Mutations in a minibinder against a cupin type-2 domain-containing protein

The target is a cupin type-2 domain-containing protein from Pseudomonadota, or possibly one domain of it: MAAAGPGADEHAPIKVTKAGSAASAAGPASYFTGTVRIDAPFQSDAPARVGGATVTFEPGARTAWHTHPLGQTLIVTAGAGRVQEWGKPAQEIRPGDIVWIPPGVKHWHGANATVAMSHIAIAEAVDGSPVTWLEQVSDAQYQGN

The starting design is a 92-residue minibinder: SEEERKARIFYKKILKGVEEIMAKVLPVDLTGLPKEEKEKGLEIAEGILRAVKKLHQNARMTWLRTGSKEAKKFADELEPVIEKLTEKMKAQ

Predicted complex (target, then binder):
């Protein structure tokens, strides 16, 4: 009702996006190596700048190197993955783990070599952009060489 | 609709700007230049590539969240630009 709604509480309505309502999409080859699916995209309304998606990596698949101007949170939901800061050893990540990548830290994440991985990714935008995509992670880099 | 028309105008302006920048950047040959000039040229090219990737990412997320056909079209048009810049920088 108009009479019960905006006049008393001037806000956008609470929005429920149902599971499975958005189409699944492949992760673009510019930003990923291997097979990656992107699902359940979300974005807050202004003035919040939070957005993200569920990302699923087949074994060996991973992001390019990248940074986030306000950091990134990953919540691992299935499988077994890796996250690595440039110049440091990779760390294994498992379902239930929460990963915080600080602003400006060059990193990648993806599945380990034998098990697929799924995580929710959450980041905030600055000037409309939540990410700076850099070069691909080579096979040698992925293997730890 | 009015939203679709506004989106089309918005993306067309940006794409025209990208194409104009590409026309200036792609012909430049940095091989054989003094170190300082080559490094400066690569820094500029890297900045342009990063900016195009940000436009592409944002348009793809708009498409994925809203189904916007204009956003998808724009993202698709940027993919060969990213590819050309990436290959050019590797050749330098």
């Amino acid at each position: 009702m108009a009479a019960a709604g905006p006049g008393a509480d001037e806000h956008a309505p609470i929005k429920v996006t149902k599971a499975g309502s958005a189409a699944s999409a492949a992760g673009p080859a510019s930003y990923f190596t291997g097979t990656v699916r992107i699902d359940a995209p979300f974005q807050s309304d202004a003035p919040a700048r939070v957005g993200g998606a569920t990302v699923t990596f087949e074994p060996g698949a991973r992001t390019a190197w990248h940074t986030h101007p306000l950091g990134q949170t990953l919540i691992v939901t299935a499988g077994a993955g890796r996250v690595q800061e440039w110049g440091k050893p990779a760390q294994e990540i498992r379902p239930g783990d929460i990963v915080w990548i600080p602003p400006g830290v060059k990193h990648w994440h993806g599945a380990n070599a034998t098990v697929a991985m799924s995580h929710i990714a959450i980041a905030e935008a600055v000037d409309g952009s939540p990410v700076t995509w850099l070069e691909q992670v080579s096979d040698a880099q992925y293997q730890g060489n | 609709s009015e939203e679709e028309r506004k989106a089309r105008i918005f993306y067309k302006k940006i794409l025209k700007g990208v194409e104009e920048i590409m026309a200036k950047v792609l012909p430049v040959d940095l091989t054989g230049l003094p170190k300082e000039e080559k490094e400066k040229g690569l820094e500029i090219a890297e900045g342009i590539l990063r900016a195009v990737k940000k436009l592409h990412q944002n348009a793809r997320m708009t498409w994925l969240r809203t189904g916007s056909k204009e956003a998808k079209k724009f993202a698709d048009e940027l993919e060969p630009v990213i590819e050309k810049l990436t290959e050019k920088m590797k050749a330098q």

The site on the target combines strand residues, including I38 and T132 to L134, with loops around A25 to Y31, P41 to Q43 and G128 to V131. The binder meets it with helix 2. All structures and outcomes here are computed predictions, untested by experiment. Each variant is made from and compared with the parent sequence, meaning the best design so far, and mutations always refer to the binder.

1. Problem: Binder L64, in helix 2, rests against target P41. Is the L64Y variant predicted to bind worse? Solution: Yes, far worse. The variant cannot be placed reliably on the target, so its contacts are unknown. Tyrosine's larger, rigid ring may fit poorly where leucine sits.

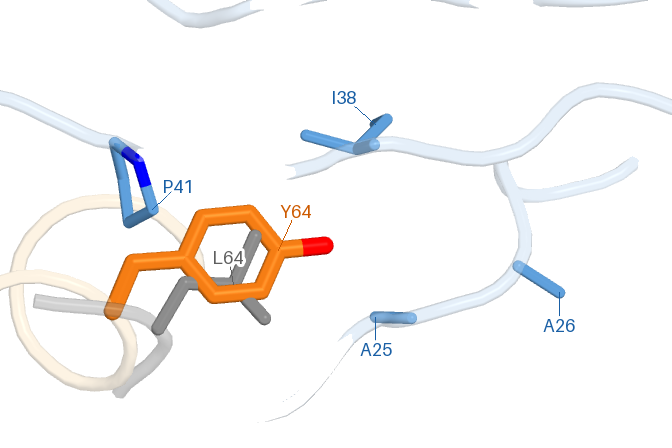
L64Y is overlaid on the parent's pose, with the old side chain gray, the new one orange, and target A25, A26, I38 and P41 blue. Here and below, any dashes link polar atoms that lie close in one sampled model; the text follows the consensus of the predictions, so the two can differ.

2. Problem: Binder E19, in helix 1, makes no consistent contact with the target. What verdict would you give E19N? Solution: Neutral; predicted binding is about flat, and the parent sequence stays. Asparagine finds no lasting partner either, although binder R50 loses touch with target L134. The charge at position 19 probably matters little because it lies outside the interface.

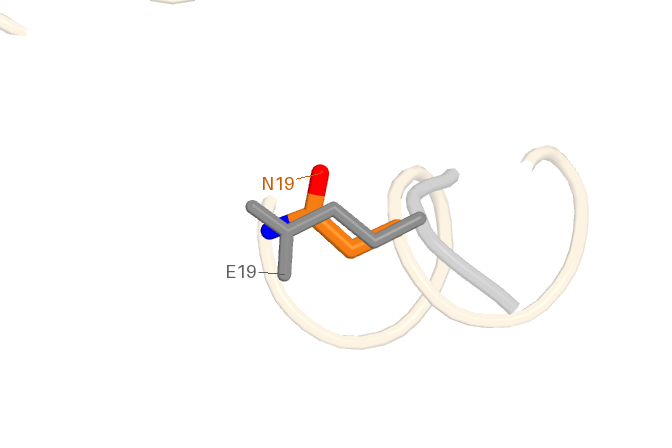
E19N is shown with no target residue near enough to draw.

3. Problem: Binder R65, in helix 2, lies along target P41, F42 and Q43. Does R65N tend to improve or spoil binding? Solution: It tends to spoil it, by a large predicted margin. No dependable binding arrangement emerges. Asparagine is probably too short to cover this loop as arginine does, and the lost charge may also matter.

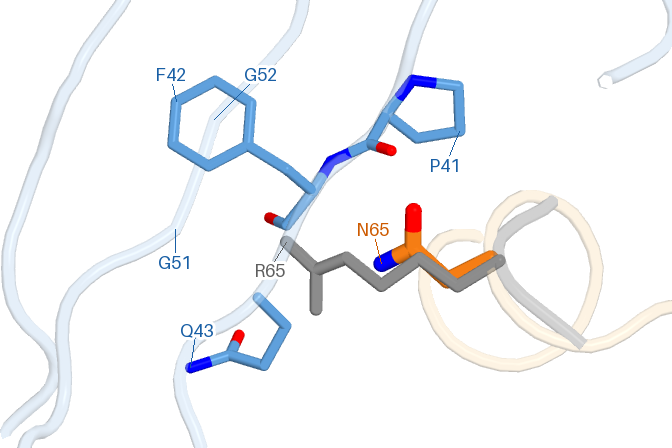
R65N is overlaid on the parent's pose near target P41, F42 and Q43.

4. Problem: L64W puts tryptophan in place of the binder leucine that touches target P41. Is this variant expected to bind worse? Solution: Yes, far worse. Its position on the target is uncertain. Tryptophan is largely nonpolar, so the result suggests that hydrophobicity is not enough here without a suitable size and shape.

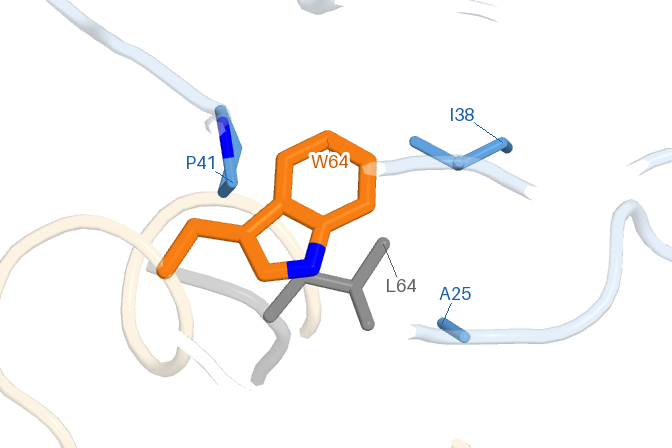
L64W is shown with target A25, I38 and P41.

5. Problem: L64Q exchanges the same leucine, beside target P41, for glutamine. What is your verdict? Solution: Unfavourable; predicted binding goes down sharply, with no trustworthy complex to inspect. Glutamine is near leucine in size, but its polar amide is probably a poor partner for the proline's nonpolar ring.

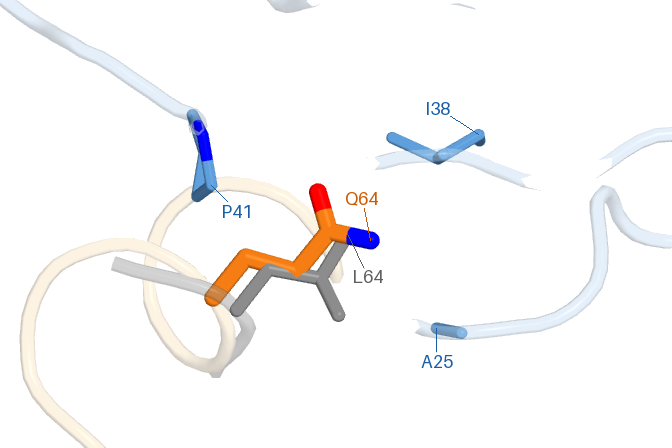
L64Q is overlaid on the parent's pose beside target A25, I38 and P41.

6. Problem: Binder H56, in helix 2, sits against target P28 and Y31 and hydrogen-bonds to Y31. Would H56F improve or spoil binding? Solution: It is predicted to spoil it badly, and the binder's placement becomes unclear. Phenylalanine keeps a flat ring but lacks histidine's nitrogens, so loss of the hydrogen bond is a plausible cause, along with the extra bulk.

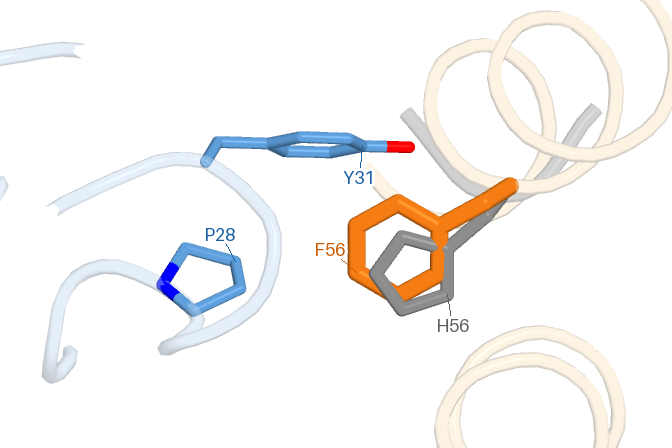
H56F is shown with target P28 and Y31.

7. Problem: Binder Q57, in helix 2, touches target V131 and hydrogen-bonds to target W133. Is Q57V predicted to bind worse? Solution: No, about equally, so the parent sequence stays. Valine gives up the hydrogen bond and touches target Y31 as well as V131. Binder R50 loses target L134, and binder R65 loses target F42. The new nonpolar contact may roughly offset these losses.

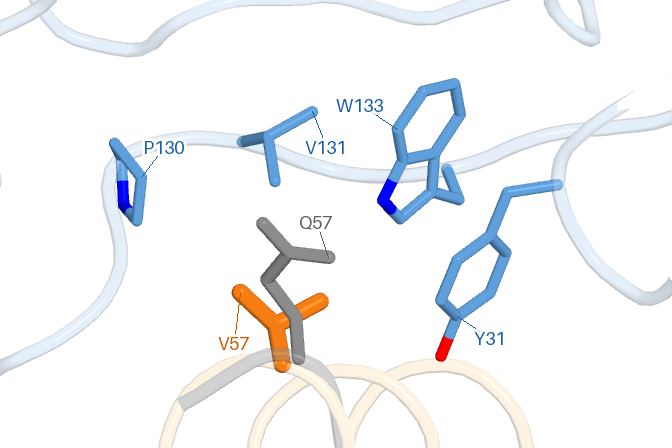
Q57V is shown among target Y31, P130, V131 and W133.

8. Problem: Binder K54, in helix 2, lies against target S129 and T132, with a hydrogen bond to T132. How would you judge K54Y? Solution: Unfavourable; computed binding falls steeply. There is no reliable structure from which to read new contacts. A stiff aromatic ring may be unable to follow these small polar residues as flexible lysine does.

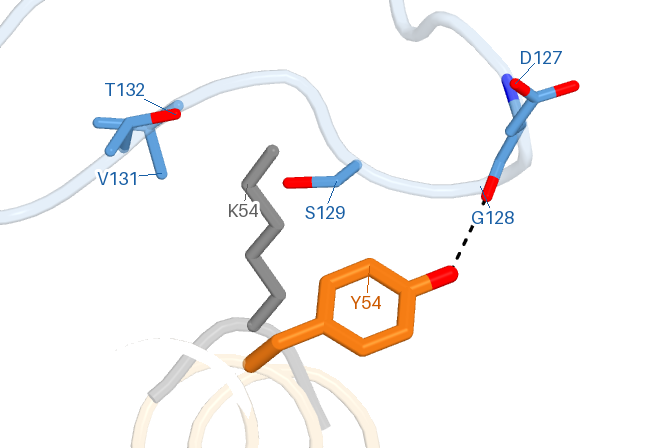
K54Y is shown with target D127, G128, S129, V131 and T132.

9. Problem: Q57F replaces the binder glutamine that contacts target V131 and hydrogen-bonds to W133. Does it tend to improve or spoil binding? Solution: It improves predicted binding greatly, and this variant becomes the parent sequence. Phenylalanine nestles against target Y31, P130, V131 and W133. These form a largely hydrophobic, aromatic patch, and covering it with a broad ring probably gains much more than the hydrogen bond provides.

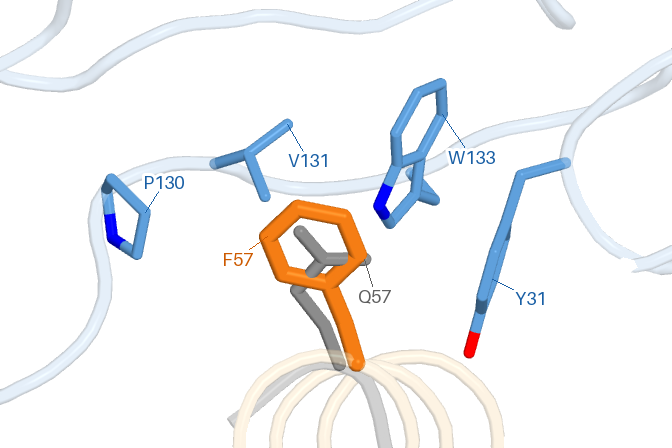
Q57F is shown among target Y31, P130, V131 and W133.

10. Problem: Binder R50, in helix 2, leans on target T132 and L134. With F57 in place, is R50I expected to bind worse? Solution: No, better, and R50I joins the parent sequence. Isoleucine touches the same residues, so the contacts alone do not explain the gain. A compact, uncharged side chain may be easier to bury beside target L134.

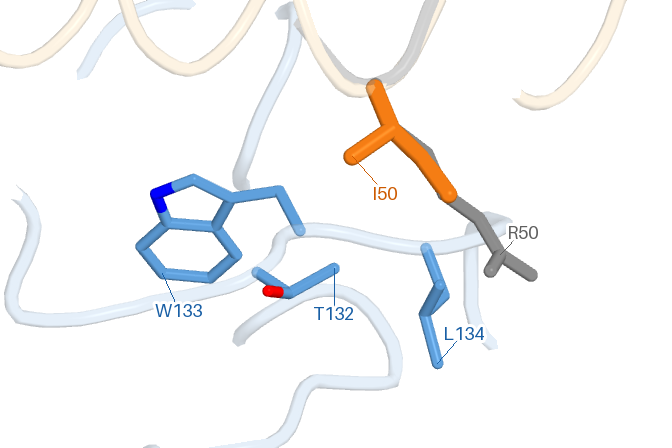
R50I is shown with target T132, W133 and L134.

11. Problem: In the parent sequence, now Q57F+R50I, binder L64 touches target A25 and P41. What verdict would you give L64W in this setting? Solution: Unfavourable; predicted binding goes down. Tryptophan keeps those partners and reaches target I38, while binder K54 loses contact with target S129. The bulky ring may shift the helix, so a local gain in contact need not help the whole interface.

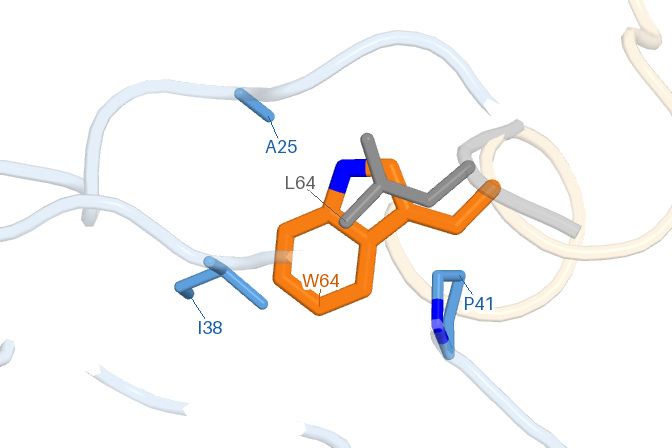
L64W is shown beside target A25, I38 and P41.

12. Problem: Binder H56 still contacts target P28 and hydrogen-bonds to target Y31. Can you say whether H56V improves or spoils binding? Solution: It spoils predicted binding severely. Valine only grazes target Y31. Elsewhere, binder I50 loses target T132, binder F57 loses target P130, and binder R60 loses its hydrogen bond to the backbone of target A26. Histidine's shape and polar bond seem to help seat the whole helix.

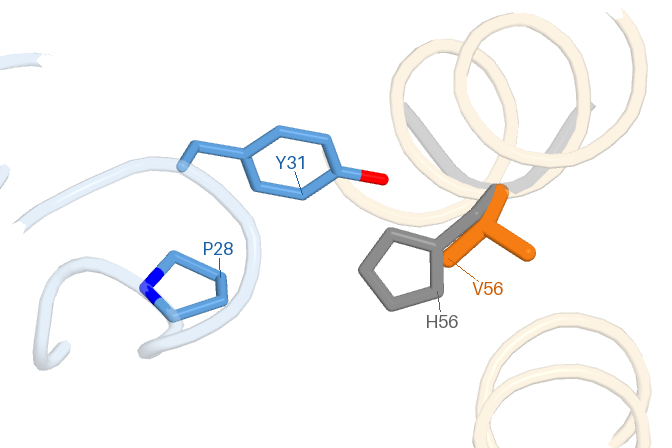
H56V is shown with target P28 and Y31.

13. Problem: Binder K53, in helix 2, lies against target Y31 and W133. Its backbone hydrogen-bonds to Y31, and its side chain to the backbone of target L134. Is K53D predicted to bind worse? Solution: Yes, far worse, with no settled position on the target. Short, negatively charged aspartate probably can neither span the aromatic rings nor replace lysine as a hydrogen-bond donor.

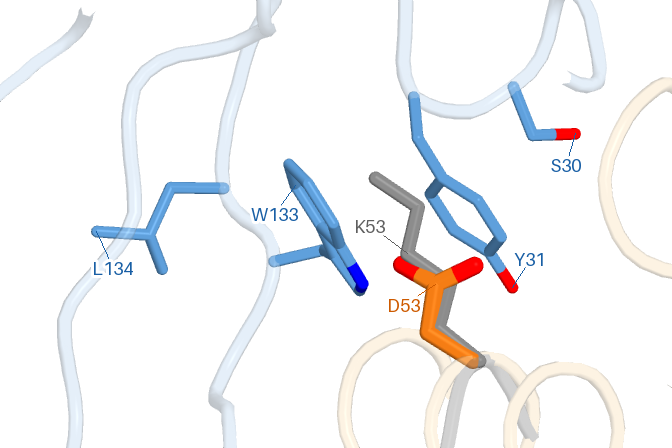
K53D is overlaid on the parent's pose near target S30, Y31, W133 and L134.

14. Problem: H56R puts arginine where the binder's histidine meets target P28 and hydrogen-bonds to Y31. What is your verdict? Solution: Unfavourable; modelled binding drops a long way, and the geometry of the complex is in doubt. Arginine can form hydrogen bonds too, which suggests that this position also depends on histidine's compact shape.

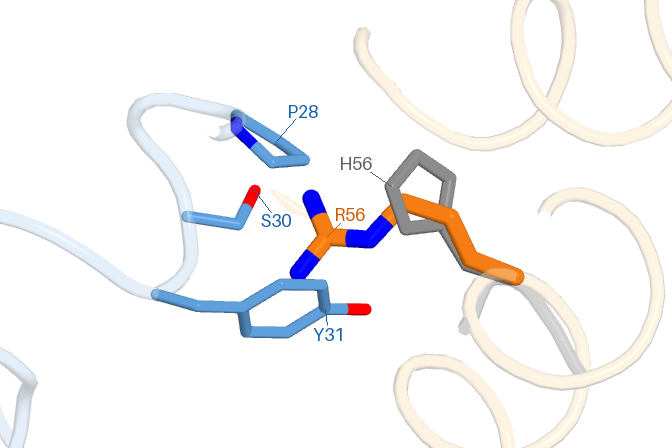
H56R is overlaid on the parent's pose near target P28, S30 and Y31.

15. Problem: Binder F57 covers target Y31, P130, V131 and W133. Would F57T tend to improve or spoil binding? Solution: It tends to spoil it in the prediction. Threonine hydrogen-bonds to target W133, and binder M61 now touches target P130, but the ring's packing is gone. Nonpolar coverage again appears to be worth more here than a hydrogen bond.

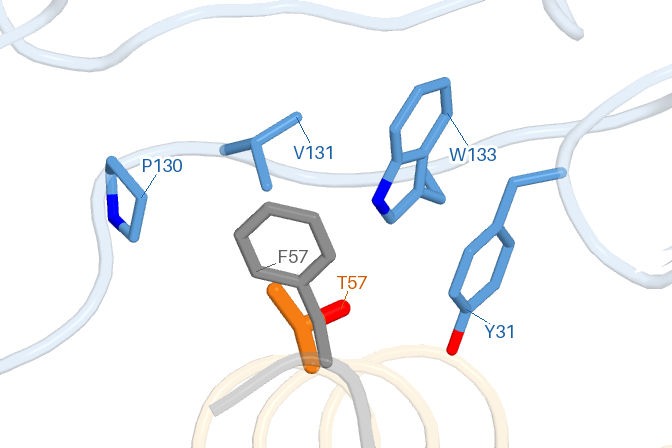
F57T is shown among target Y31, P130, V131 and W133.

16. Problem: K53W replaces the binder lysine that runs along target Y31 and W133 and bonds to the backbone of L134. Is this variant expected to bind worse? Solution: Yes, far worse. No convincing docked arrangement results. Despite its aromatic neighbours, tryptophan may be too wide for the space and poorly shaped to reach that backbone.

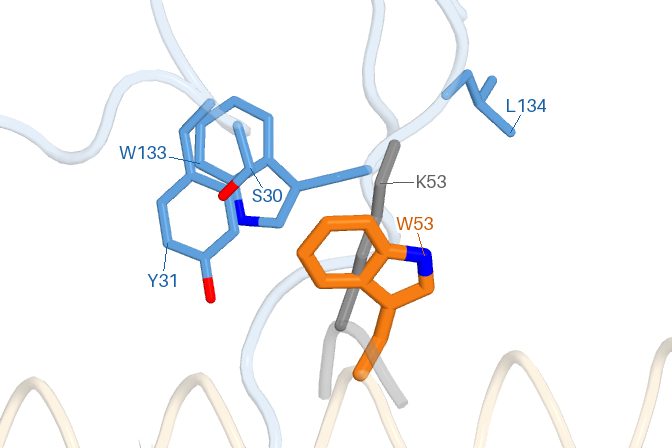
K53W is shown with target S30, Y31, W133 and L134.

17. Problem: K53V puts a small hydrophobic residue in place of that lysine, next to target Y31, W133 and L134. How would you judge it? Solution: Unfavourable; predicted binding goes far down, and the new contacts cannot be assigned with confidence. Taken with aspartate and tryptophan, valine suggests that this position needs both lysine's slender reach and its amino tip.

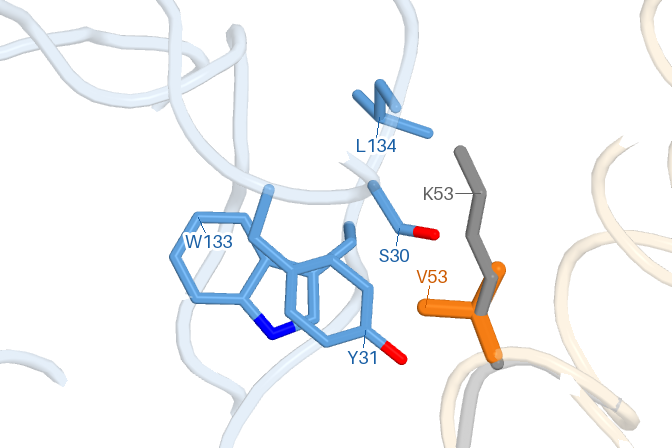
K53V is overlaid on the parent's pose beside target S30, Y31, W133 and L134.

18. Problem: Binder R60, in helix 2, touches target P28 and hydrogen-bonds to the backbone of target A26. Does R60F tend to improve or spoil binding? Solution: It improves predicted binding and is carried forward. Phenylalanine loses the hydrogen bond but rests on target A25, P28 and I38. Binder L64 also gains target I38, while binder F57 loses target P130. The ring probably suits this nonpolar surface better than a charged group does.

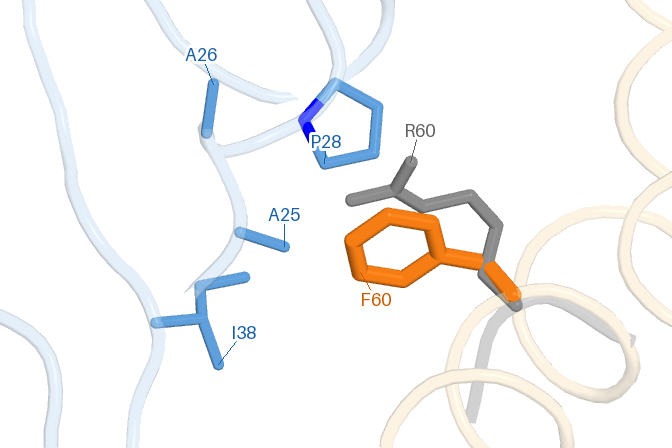
R60F is shown with target A25, A26, P28 and I38.

The best design overall is R50I+Q57F+R60F, which has a confidently modelled interface and is predicted to bind far better than the start: SEEERKARIFYKKILKGVEEIMAKVLPVDLTGLPKEEKEKGLEIAEGILIAVKKLHFNAFMTWLRTGSKEAKKFADELEPVIEKLTEKMKAQ

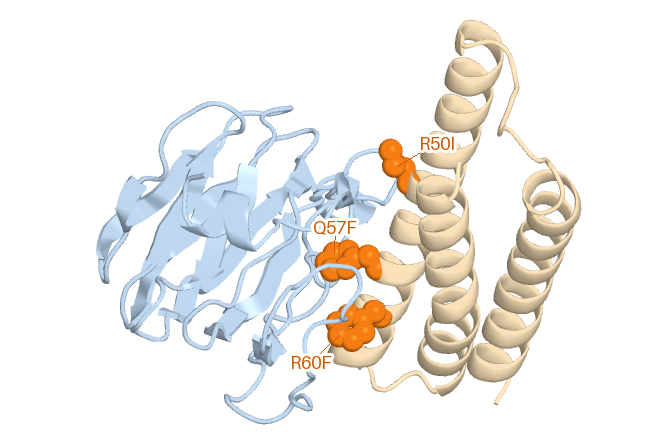
The whole final complex shows the target in pale blue and the binder in pale orange, with the side chains changed by R50I+Q57F+R60F as orange spheres.

For this target, the predictions favour a helix that combines hydrophobic coverage with well-placed polar groups. Phenylalanine at binder position 57 gives the largest gain, against target Y31, V131 and W133. Phenylalanine at 60 suits target A25, P28 and I38, and isoleucine is preferred to arginine at 50, beside target T132.

They also favour keeping binder K53, which reaches the backbone of target L134, and binder H56, whose small ring hydrogen-bonds to target Y31. Binder position 64 does best with leucine, a medium-sized nonpolar partner for target I38 and P41. The long, flexible binder residues K54 and R65 look worth keeping too, though each is compared with only one alternative. Binder N58 bonds to the backbone of target G128 and binder W63 touches target A25, but no variant tests their importance.

The changes to avoid, by these predictions, are bulky rings or a polar amide at 64, tyrosine at 54, asparagine at 65, a small side chain in place of F57, and replacement of K53 or H56. Aromatic rings are favoured where they can cover a nonpolar patch, as at 57 and 60, and are disfavoured at the other positions where they are tried.